Researcher: The target is a bacterial Amphi-Trp domain-containing protein.

Target sequence: MSQDDKFEFESVQDSRTIQKYLQALQDGFAEGRIVLKSEGSEICLHPGGYMKFEVSVKKKGSENKLAIKVGWKDKSDESPASGTISITS

Starting nanobody: QVQLVESGGGLVQAGGSLRLSCAASESLSSLYSMGWFRQAPGPEREFVATINLLADTTYYRNSVKGRFTISRDNAKNTVYLQMNNMKPEDTAVYYCAADKAIVFGPFSNYDYWGQGTQVTVSS

The two are predicted to dock like this:
């Protein structure tokens, strides 16, 4: 798959700020629309349907990494013309 | 449909101060970024100062850093621009902007804009 629609950002944030970002993401999932923006970059996501939800933790010494991944397929911008498919042989 | 109303513009002598206010029609808890832009005749609207309301971080155009301060009052759903030591080149229409997108970094393209308030700095 192409990497043409890629959005990446890193920062160092305290717990309070991370909570605010997580709340914003929660609201986006509830609405089915998440818009992410940075300087020169923007992506709009429409999460919905059954979604793959993954949680992973890696602990090494005093370092910890929590990763949460959510994956889904977009609903087609158009349905296939399946409702008009006639199999009258 | 976020409405933004600027106030506080006017005429000020060089070296003087003004404070602009931008009142939002929604709680600042539902807006993730706000900022101030300005436009003088000629060039496009230029960035002045922005605040990421999630990270509580501020960003300034170099020419105003140290003179201008962006701040907020969540109880009043208002963002301010305190402009000190003003110069004739600060003369412009100042616009408030806001966005509901999750913003990362210094600033982003904004979806909601106010009508603008004129600021004129006399020599």
């Amino acid at each position: 798959m192409s990497q043409d629609d890629k959005f990446e950002f890193e920062s160092v944030q305290d717990s309070r700020t991370i909570q605010k970002y997580l709340q914003a993401l929660q609201d986006g999932f509830a609405e089915g629309r998440i818009v992410l923006k940075s300087e020169g970059s923007e992506i709009c996501l429409h999460p919905g349907g059954y979604m793959k939800f993954e949680v992973s933790v890696k602990k090494k010494g005093s370092e910890n990494k929590l990763a949460i991944k959510v994956g889904w397929k977009d609903k087609s911008d158009e349905s296939p013309a399946s409702g008009t498919i006639s199999i009258t042989s | 449909q976020v409405q933004l109303v600027e106030s506080g513009g006017g005429l000020v002598q060089a070296g003087g101060s003004l404070r602009l206010s931008c009142a939002a029609s929604e709680s600042l808890s539902s807006l993730y970024s706000m900022g101030w832009f300005r436009q003088a005749p000629g060039p496009e609207r230029e960035f002045v100062a922005t605040i990421n309301l999630l990270a509580d971080t501020t960003y300034y155009r170099n020419s105003v850093k140290g003179r201008f301060t962006i701040s907020r009052d969540n109880a009043k759903n208002t963002v301010y621009l305190q402009m000190n030591n003003m110069k004739p080149e600060d003369t412009a229409v100042y616009y408030c902007a806001a966005d509901k997108a999750i913003v990362f970094g210094p600033f982003s393209n904004y979806d909601y804009w106010g009508q603008g308030t004129q600021v004129t700095v006399s020599s």

Modeller: All the structures and changes in binding discussed here are computed predictions, not measurements.

Researcher: Numbering sequentially along each chain, what does Y32D in the nanobody's CDR1 do?

Modeller: It ranks far lower than the starting design. The binder's Tyr32 rests against Ala24 on the target's helix, and with aspartate there the complex cannot be placed reliably. A short, charged side chain is probably a poor substitute for a ring beside that nonpolar surface.

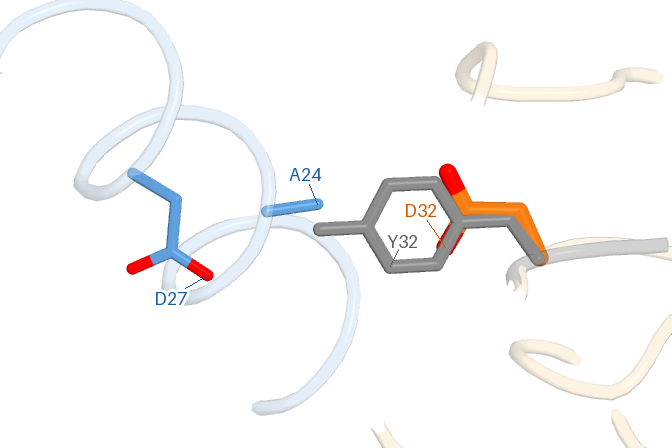
Y32D near target Ala24 and Asp27, with the old side chain gray, the new one orange and target residues blue. The close-ups each come from a single predicted structure, whose polar contacts are dashed; the description keeps to bonds found in a majority of the models.

Researcher: What about L54F/I102F/G105F, across CDR2 and CDR3?

Modeller: That set is predicted to be very harmful, leaving no dependable binding mode. In the parent, Leu54 lies against target Lys20, Tyr21 and Ala24. Binder Ile102 sits among target Tyr21, Ala24, Leu25 and Leu36, while Gly105 just grazes target Phe9. Phenylalanines may overfill these spaces, but no single mutation can be blamed.

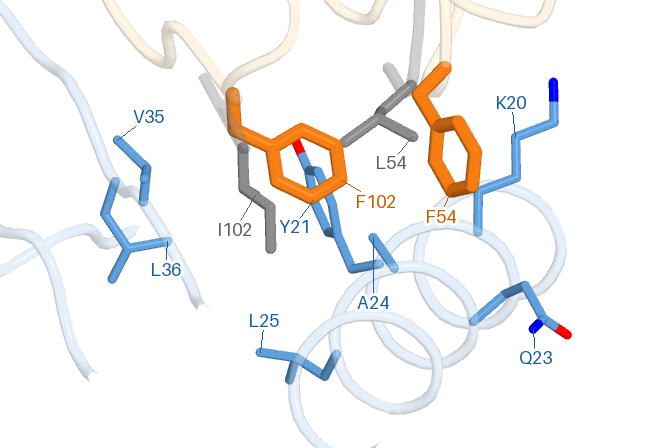
L54F and I102F with target Lys20, Tyr21, Ala24, Leu25 and Leu36.

Researcher: And P106F, in CDR3?

Modeller: This variant ranks higher and becomes the parent. Pro106 hardly reaches Glu39 in a target loop, whereas Phe106 lies against it and forms a backbone-to-backbone hydrogen bond with it. Proline has no amide hydrogen and restricts the chain, so replacing it plausibly allows that pairing. The gain comes despite binder Leu54 losing contact with target Ala24.

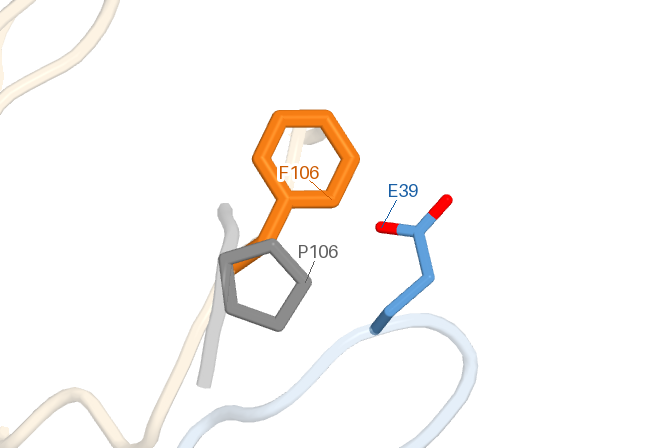
P106F beside target Glu39.

Researcher: How does D111L, later in CDR3, compare?

Modeller: It is predicted to be harmless, ranking about level with the parent, which stays. Binder Asp111 forms a salt bridge with Lys37 on the target's strand, and leucine only brushes that lysine. The bridge seems dispensable, perhaps because binder Asp99 also pairs with Lys37.

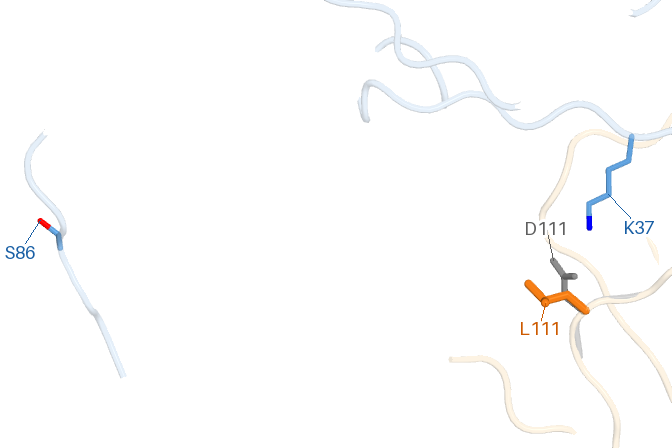
D111L with target Lys37 and Ser86.

Researcher: And D111E, which keeps the charge?

Modeller: The ranking is again essentially unchanged, so the parent keeps Asp111. The longer glutamate also gives up the salt bridge and makes only glancing contact with target Lys37. Binder Leu54 regains target Ala24, with no net benefit.

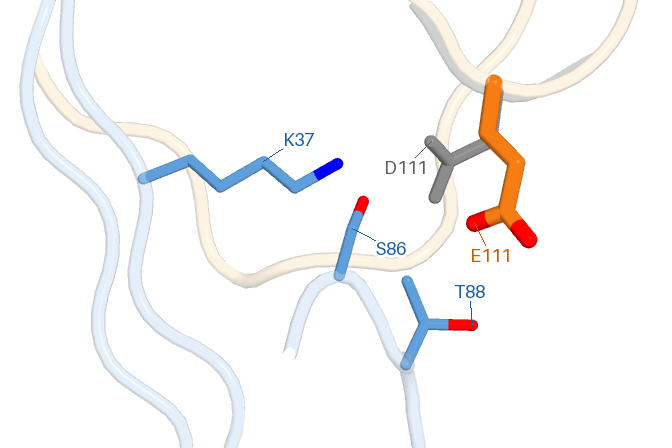
D111E with target Lys37, Ser86 and Thr88.

Researcher: What happens with F104D, in the middle of CDR3?

Modeller: It ranks much lower, and the model finds no convincing complex. Binder Phe104 nestles among target Phe7, Phe9, Tyr21 and Leu36, and its backbone pairs with that of Lys37. Aspartate would remove the ring and put a charge into this hydrophobic cluster, which is likely costly.

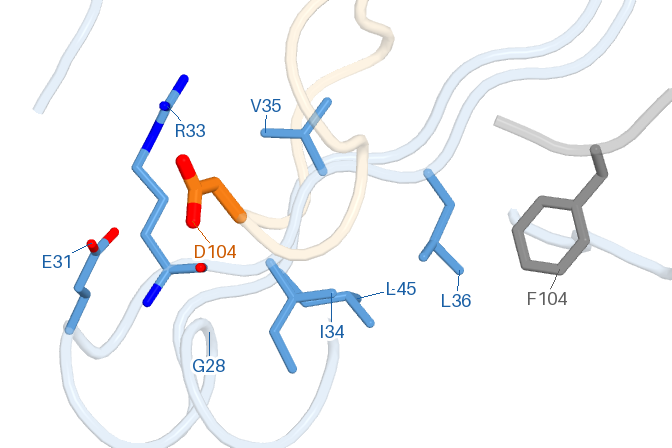
F104D, laid onto the parent's pose, with target Ile34, Val35 and Leu36.

Researcher: How does Y32L/A101W/F107H fare, in CDR1 and CDR3?

Modeller: Together they are predicted to be strongly harmful, and the binder's placement becomes uncertain. In the parent, Tyr32 meets target Ala24, Ala101 fits against target Val35 and Lys37, and Phe107 covers target Lys37 and Ser38. Tryptophan may be too large for the alanine's place along the strand, although the other mutations could also contribute.

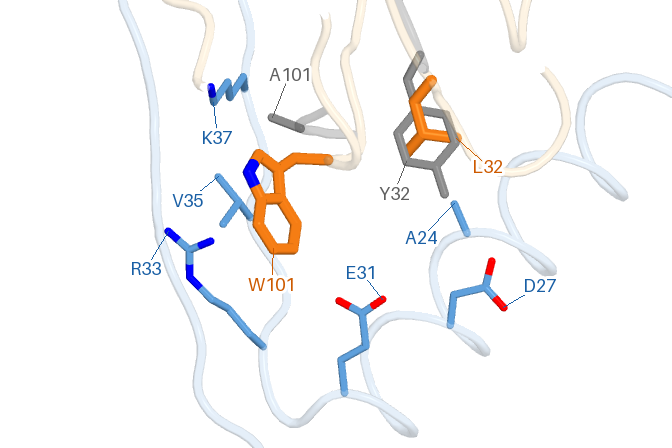
Y32L and A101W with target Ala24, Val35 and Lys37.

Researcher: What about Y32H alone?

Modeller: Histidine is predicted to be helpful, and this variant becomes the parent. His32 touches target Ala24 as the tyrosine does, and binder Leu54 recovers its own contact with Ala24. A smaller, mostly uncharged ring may fit better here, but such similar contacts do not fully explain the gain.

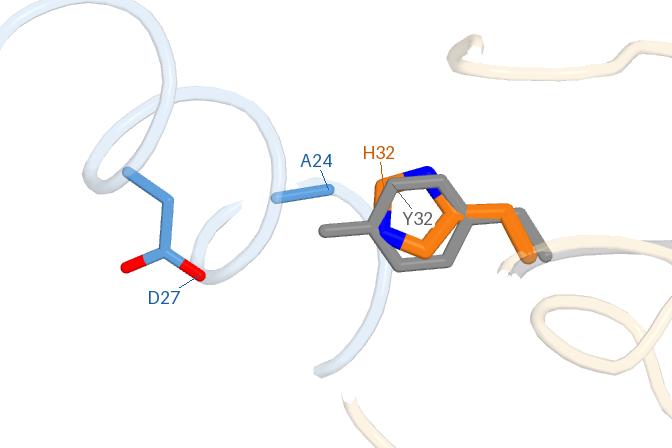
Y32H near target Ala24 and Asp27.

Researcher: And D99E, near the start of CDR3?

Modeller: It ranks far below the parent. Glu99 keeps both the contact and the salt bridge with target Lys37, but the binder shifts. Its His32 leaves target Ala24, Phe106 loses its backbone bond to target Glu39, and Asn109 loses its hydrogen bond to Lys37. The extra methylene apparently preserves the charge pair at the expense of the surrounding fit.

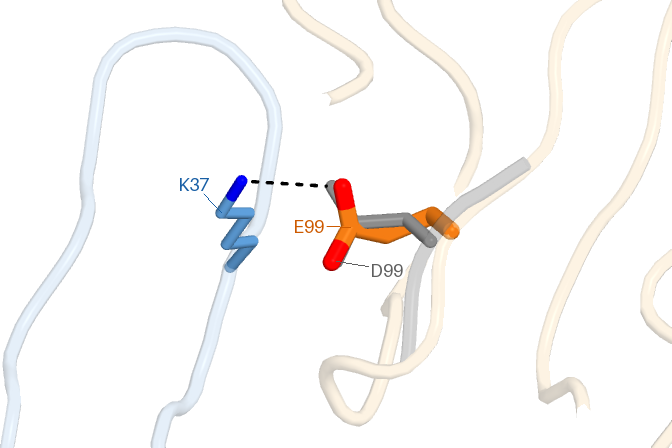
D99E beside target Lys37.

Researcher: What comes of L53Y/F107I/S108A, in CDR2 and CDR3?

Modeller: The combination ranks higher and is carried forward. Binder Leu53 scarcely meets target Lys20, while Tyr53 lies against it and gains a hydrogen bond involving the backbone. Ile107 keeps the phenylalanine's contacts with target Lys37 and Ser38, and Ala108 gives up the serine's hydrogen bonds to target Glu39.

Elsewhere, binder Ala55 now meets target Tyr21, and binder Asp56 reaches target Thr17 and forms a salt bridge with Arg16. Binder Arg72 also no longer sits close to the like-charged Lys20. Better seating of CDR2 on the helix may explain the gain, though no mutation is isolated.

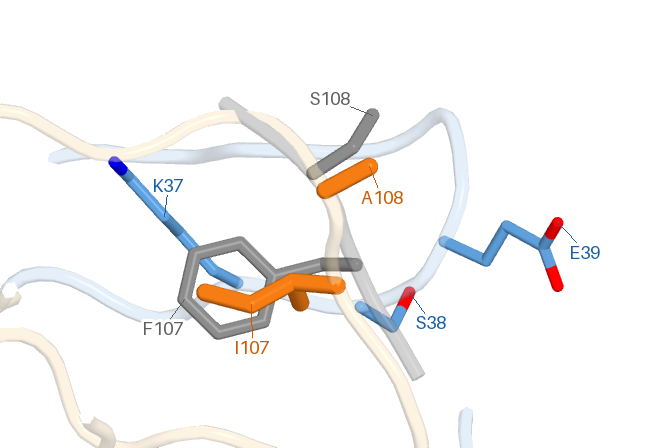
F107I and S108A with target Lys37, Ser38 and Glu39.

Researcher: And Y53L/V103F/I107F, in the same loops?

Modeller: This one is predicted to be very harmful. Leu53 loses the tyrosine's hold on target Lys20, binder Asp56 loses target Thr17 and a salt bridge to Lys20, and binder Arg72 is near that lysine again. Phe103 keeps the valine's hydrogen bond to target Tyr21 and adds contact with Lys37, while Phe107 touches the same residues as isoleucine. The weakened CDR2 contacts are a plausible cause, but the added bulk in CDR3 may matter too.

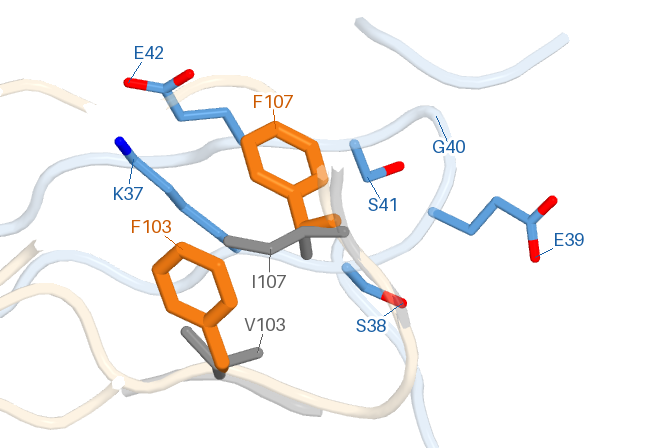
V103F and I107F with target Lys37, Ser38, Glu39 and Glu42.

Researcher: How about the aromatic substitutions Y53W/L54Y/F106Y?

Modeller: They rank much lower. Trp53 only skims target Lys20, though Tyr54 keeps the leucine's helix contacts. Tyr106 loses the backbone pairing with target Glu39 and makes little contact there. Binder Asp56 again parts from Thr17 and Lys20, and binder Val103 loses its hydrogen bond to target Tyr21. The larger side chains seem to unsettle both loops.

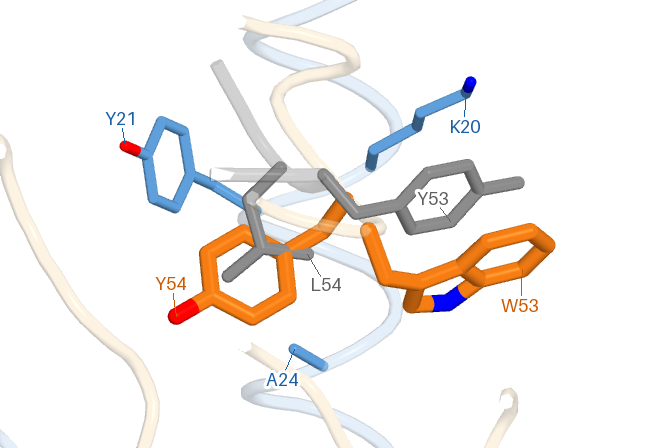
Y53W and L54Y with target Lys20, Tyr21 and Ala24.

Researcher: What does N52S do in CDR2?

Modeller: It ranks lower, so the parent stands. Binder Asn52 hydrogen-bonds to target Tyr21 in the starting design but only grazes it in this parent, and serine makes no consistent contact with the target. So small a loss hardly explains the result; asparagine may also help shape the loop.

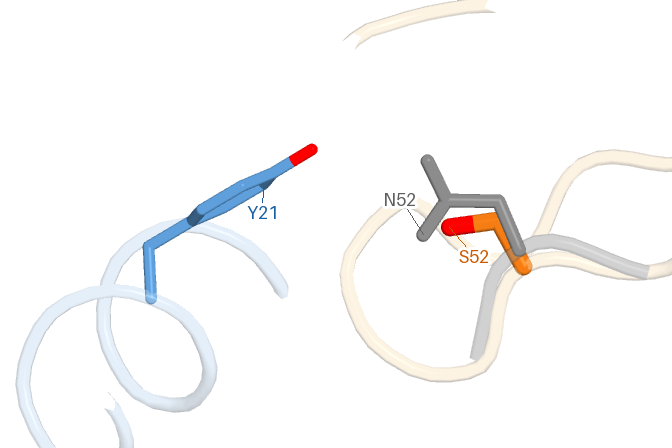
N52S near target Tyr21.

Researcher: And D99F in CDR3?

Modeller: Phenylalanine is predicted to be strongly harmful. It still lies against target Lys37 but cannot form the salt bridge. Binder Ala101 also loses Lys37, and Phe106 loses both its side-chain contact and its backbone bond with target Glu39. Taken with D99E, this suggests that position 99 needs both a negative charge and a short reach.

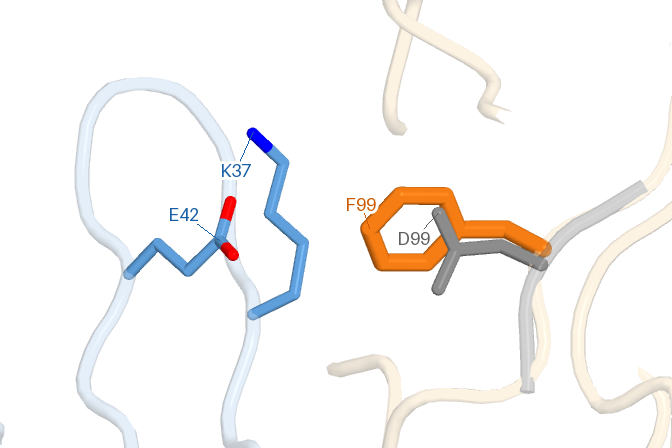
D99F with target Lys37 and Glu42.

Researcher: What about G105Y, further along that loop?

Modeller: The variant ranks far lower, with no trustworthy arrangement of the complex. Binder Gly105 has only a faint contact with target Phe9, but it lies between Phe104 and Phe106, which both pair with the target's backbone. The loop may need glycine's small size or flexibility to make those bonds.

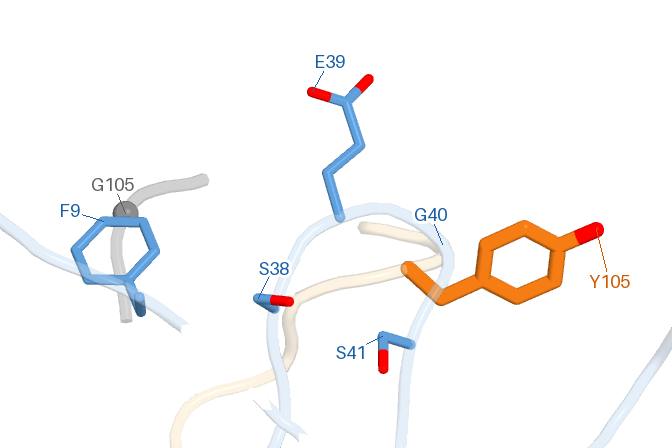
G105Y, laid onto the parent's pose, with target Phe9, Ser38 and Glu39.

Researcher: How does Y53W/D56N/I107L compare, in CDR2 and CDR3?

Modeller: It falls far below the parent in rank and yields no reliable complex. The mutations replace Tyr53 against target Lys20, neutralize the Asp56 that bridges target Arg16 and Lys20, and reshape the side chain lying on target Lys37 and Ser38. Losing the acid beside that basic patch is a reasonable suspect, but the effects cannot be separated.

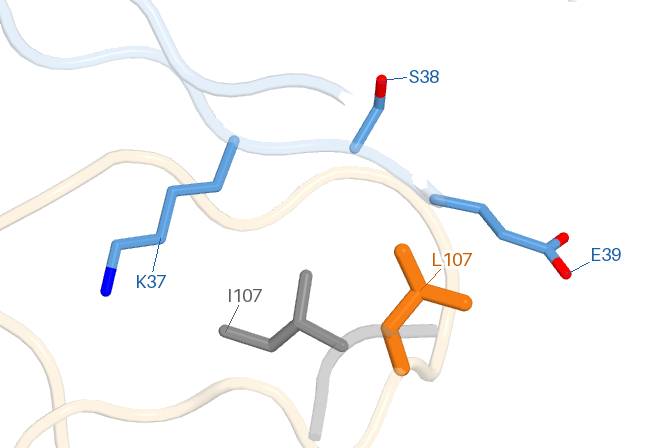
I107L with target Lys37, Ser38 and Glu39.

Researcher: And D99Y/G105S/D111E, all in CDR3?

Modeller: These are predicted to be very harmful, and the binder has no well-defined position. Both aspartates that pair with target Lys37 are replaced, as is the glycine near target Phe9. D111E alone is harmless in an earlier parent, so suspicion falls on positions 99 and 105, without distinguishing them.

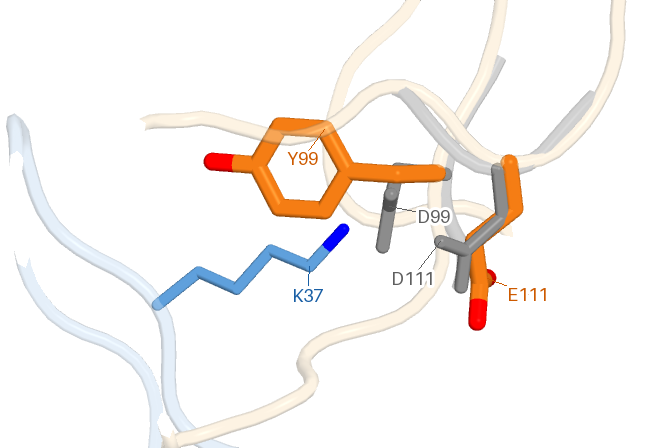
D99Y and D111E, laid onto the parent's pose, with target Lys37.

Researcher: What does G105P do?

Modeller: Proline ranks much lower, and the predicted complex is again unreliable. It replaces the flexible glycine near target Phe9 with a rigid ring. Since tyrosine also fares badly here, the binder's backbone probably needs a conformation or close approach that glycine allows.

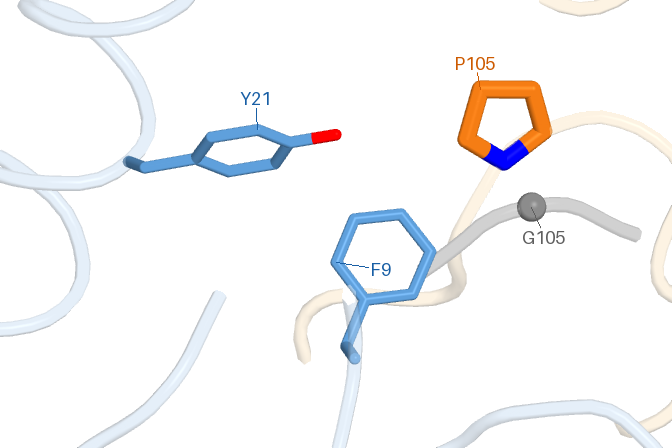
G105P with target Phe9 and Tyr21.

Researcher: Which design comes out best overall?

Modeller: The one carrying Y32H/L53Y/P106F/F107I/S108A. It ranks far higher than the start, and its interface is predicted with confidence.

Final nanobody: QVQLVESGGGLVQAGGSLRLSCAASESLSSLHSMGWFRQAPGPEREFVATINYLADTTYYRNSVKGRFTISRDNAKNTVYLQMNNMKPEDTAVYYCAADKAIVFGFIANYDYWGQGTQVTVSS

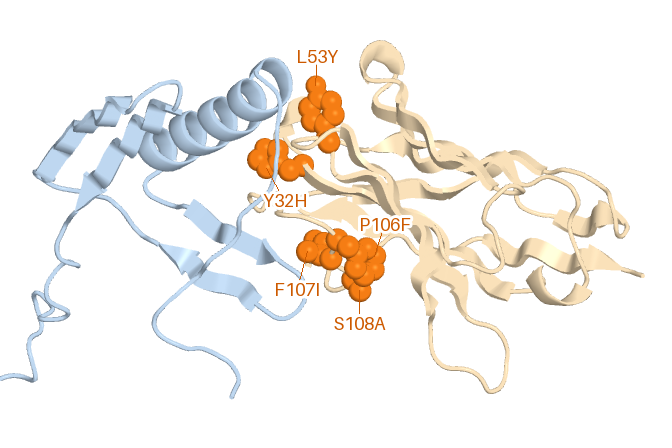
The whole final complex, with the target pale blue, the binder pale orange and side chains that differ from the start as orange spheres.

Researcher: What does this target want from a binder?

Modeller: The predictions favor a CDR3 that pairs its backbone with target Val35, Lys37 and Glu39 through positions 102, 104 and 106. Hydrophobic side chains fill in alongside: Ile102 between helix and strand, and Phe104 among target Phe7, Phe9, Tyr21 and Leu36. They also favor glycine at 105, phenylalanine over proline at 106, and a short acid at 99 for target Lys37, while position 111 is more forgiving.

On the target's helix, the favored arrangement has binder Tyr53 against Lys20, Leu54 across Lys20, Tyr21 and Ala24, and Asp56 pairing with Arg16 and Lys20, though the evidence for these comes from combined mutations. Asparagine is preferred to serine at 52, and histidine to tyrosine at 32.

The predictions argue against aspartate at 32 or 104, a longer or uncharged residue at 99, and replacing Gly105. Adding several bulky rings at once to already close contacts is also disfavored.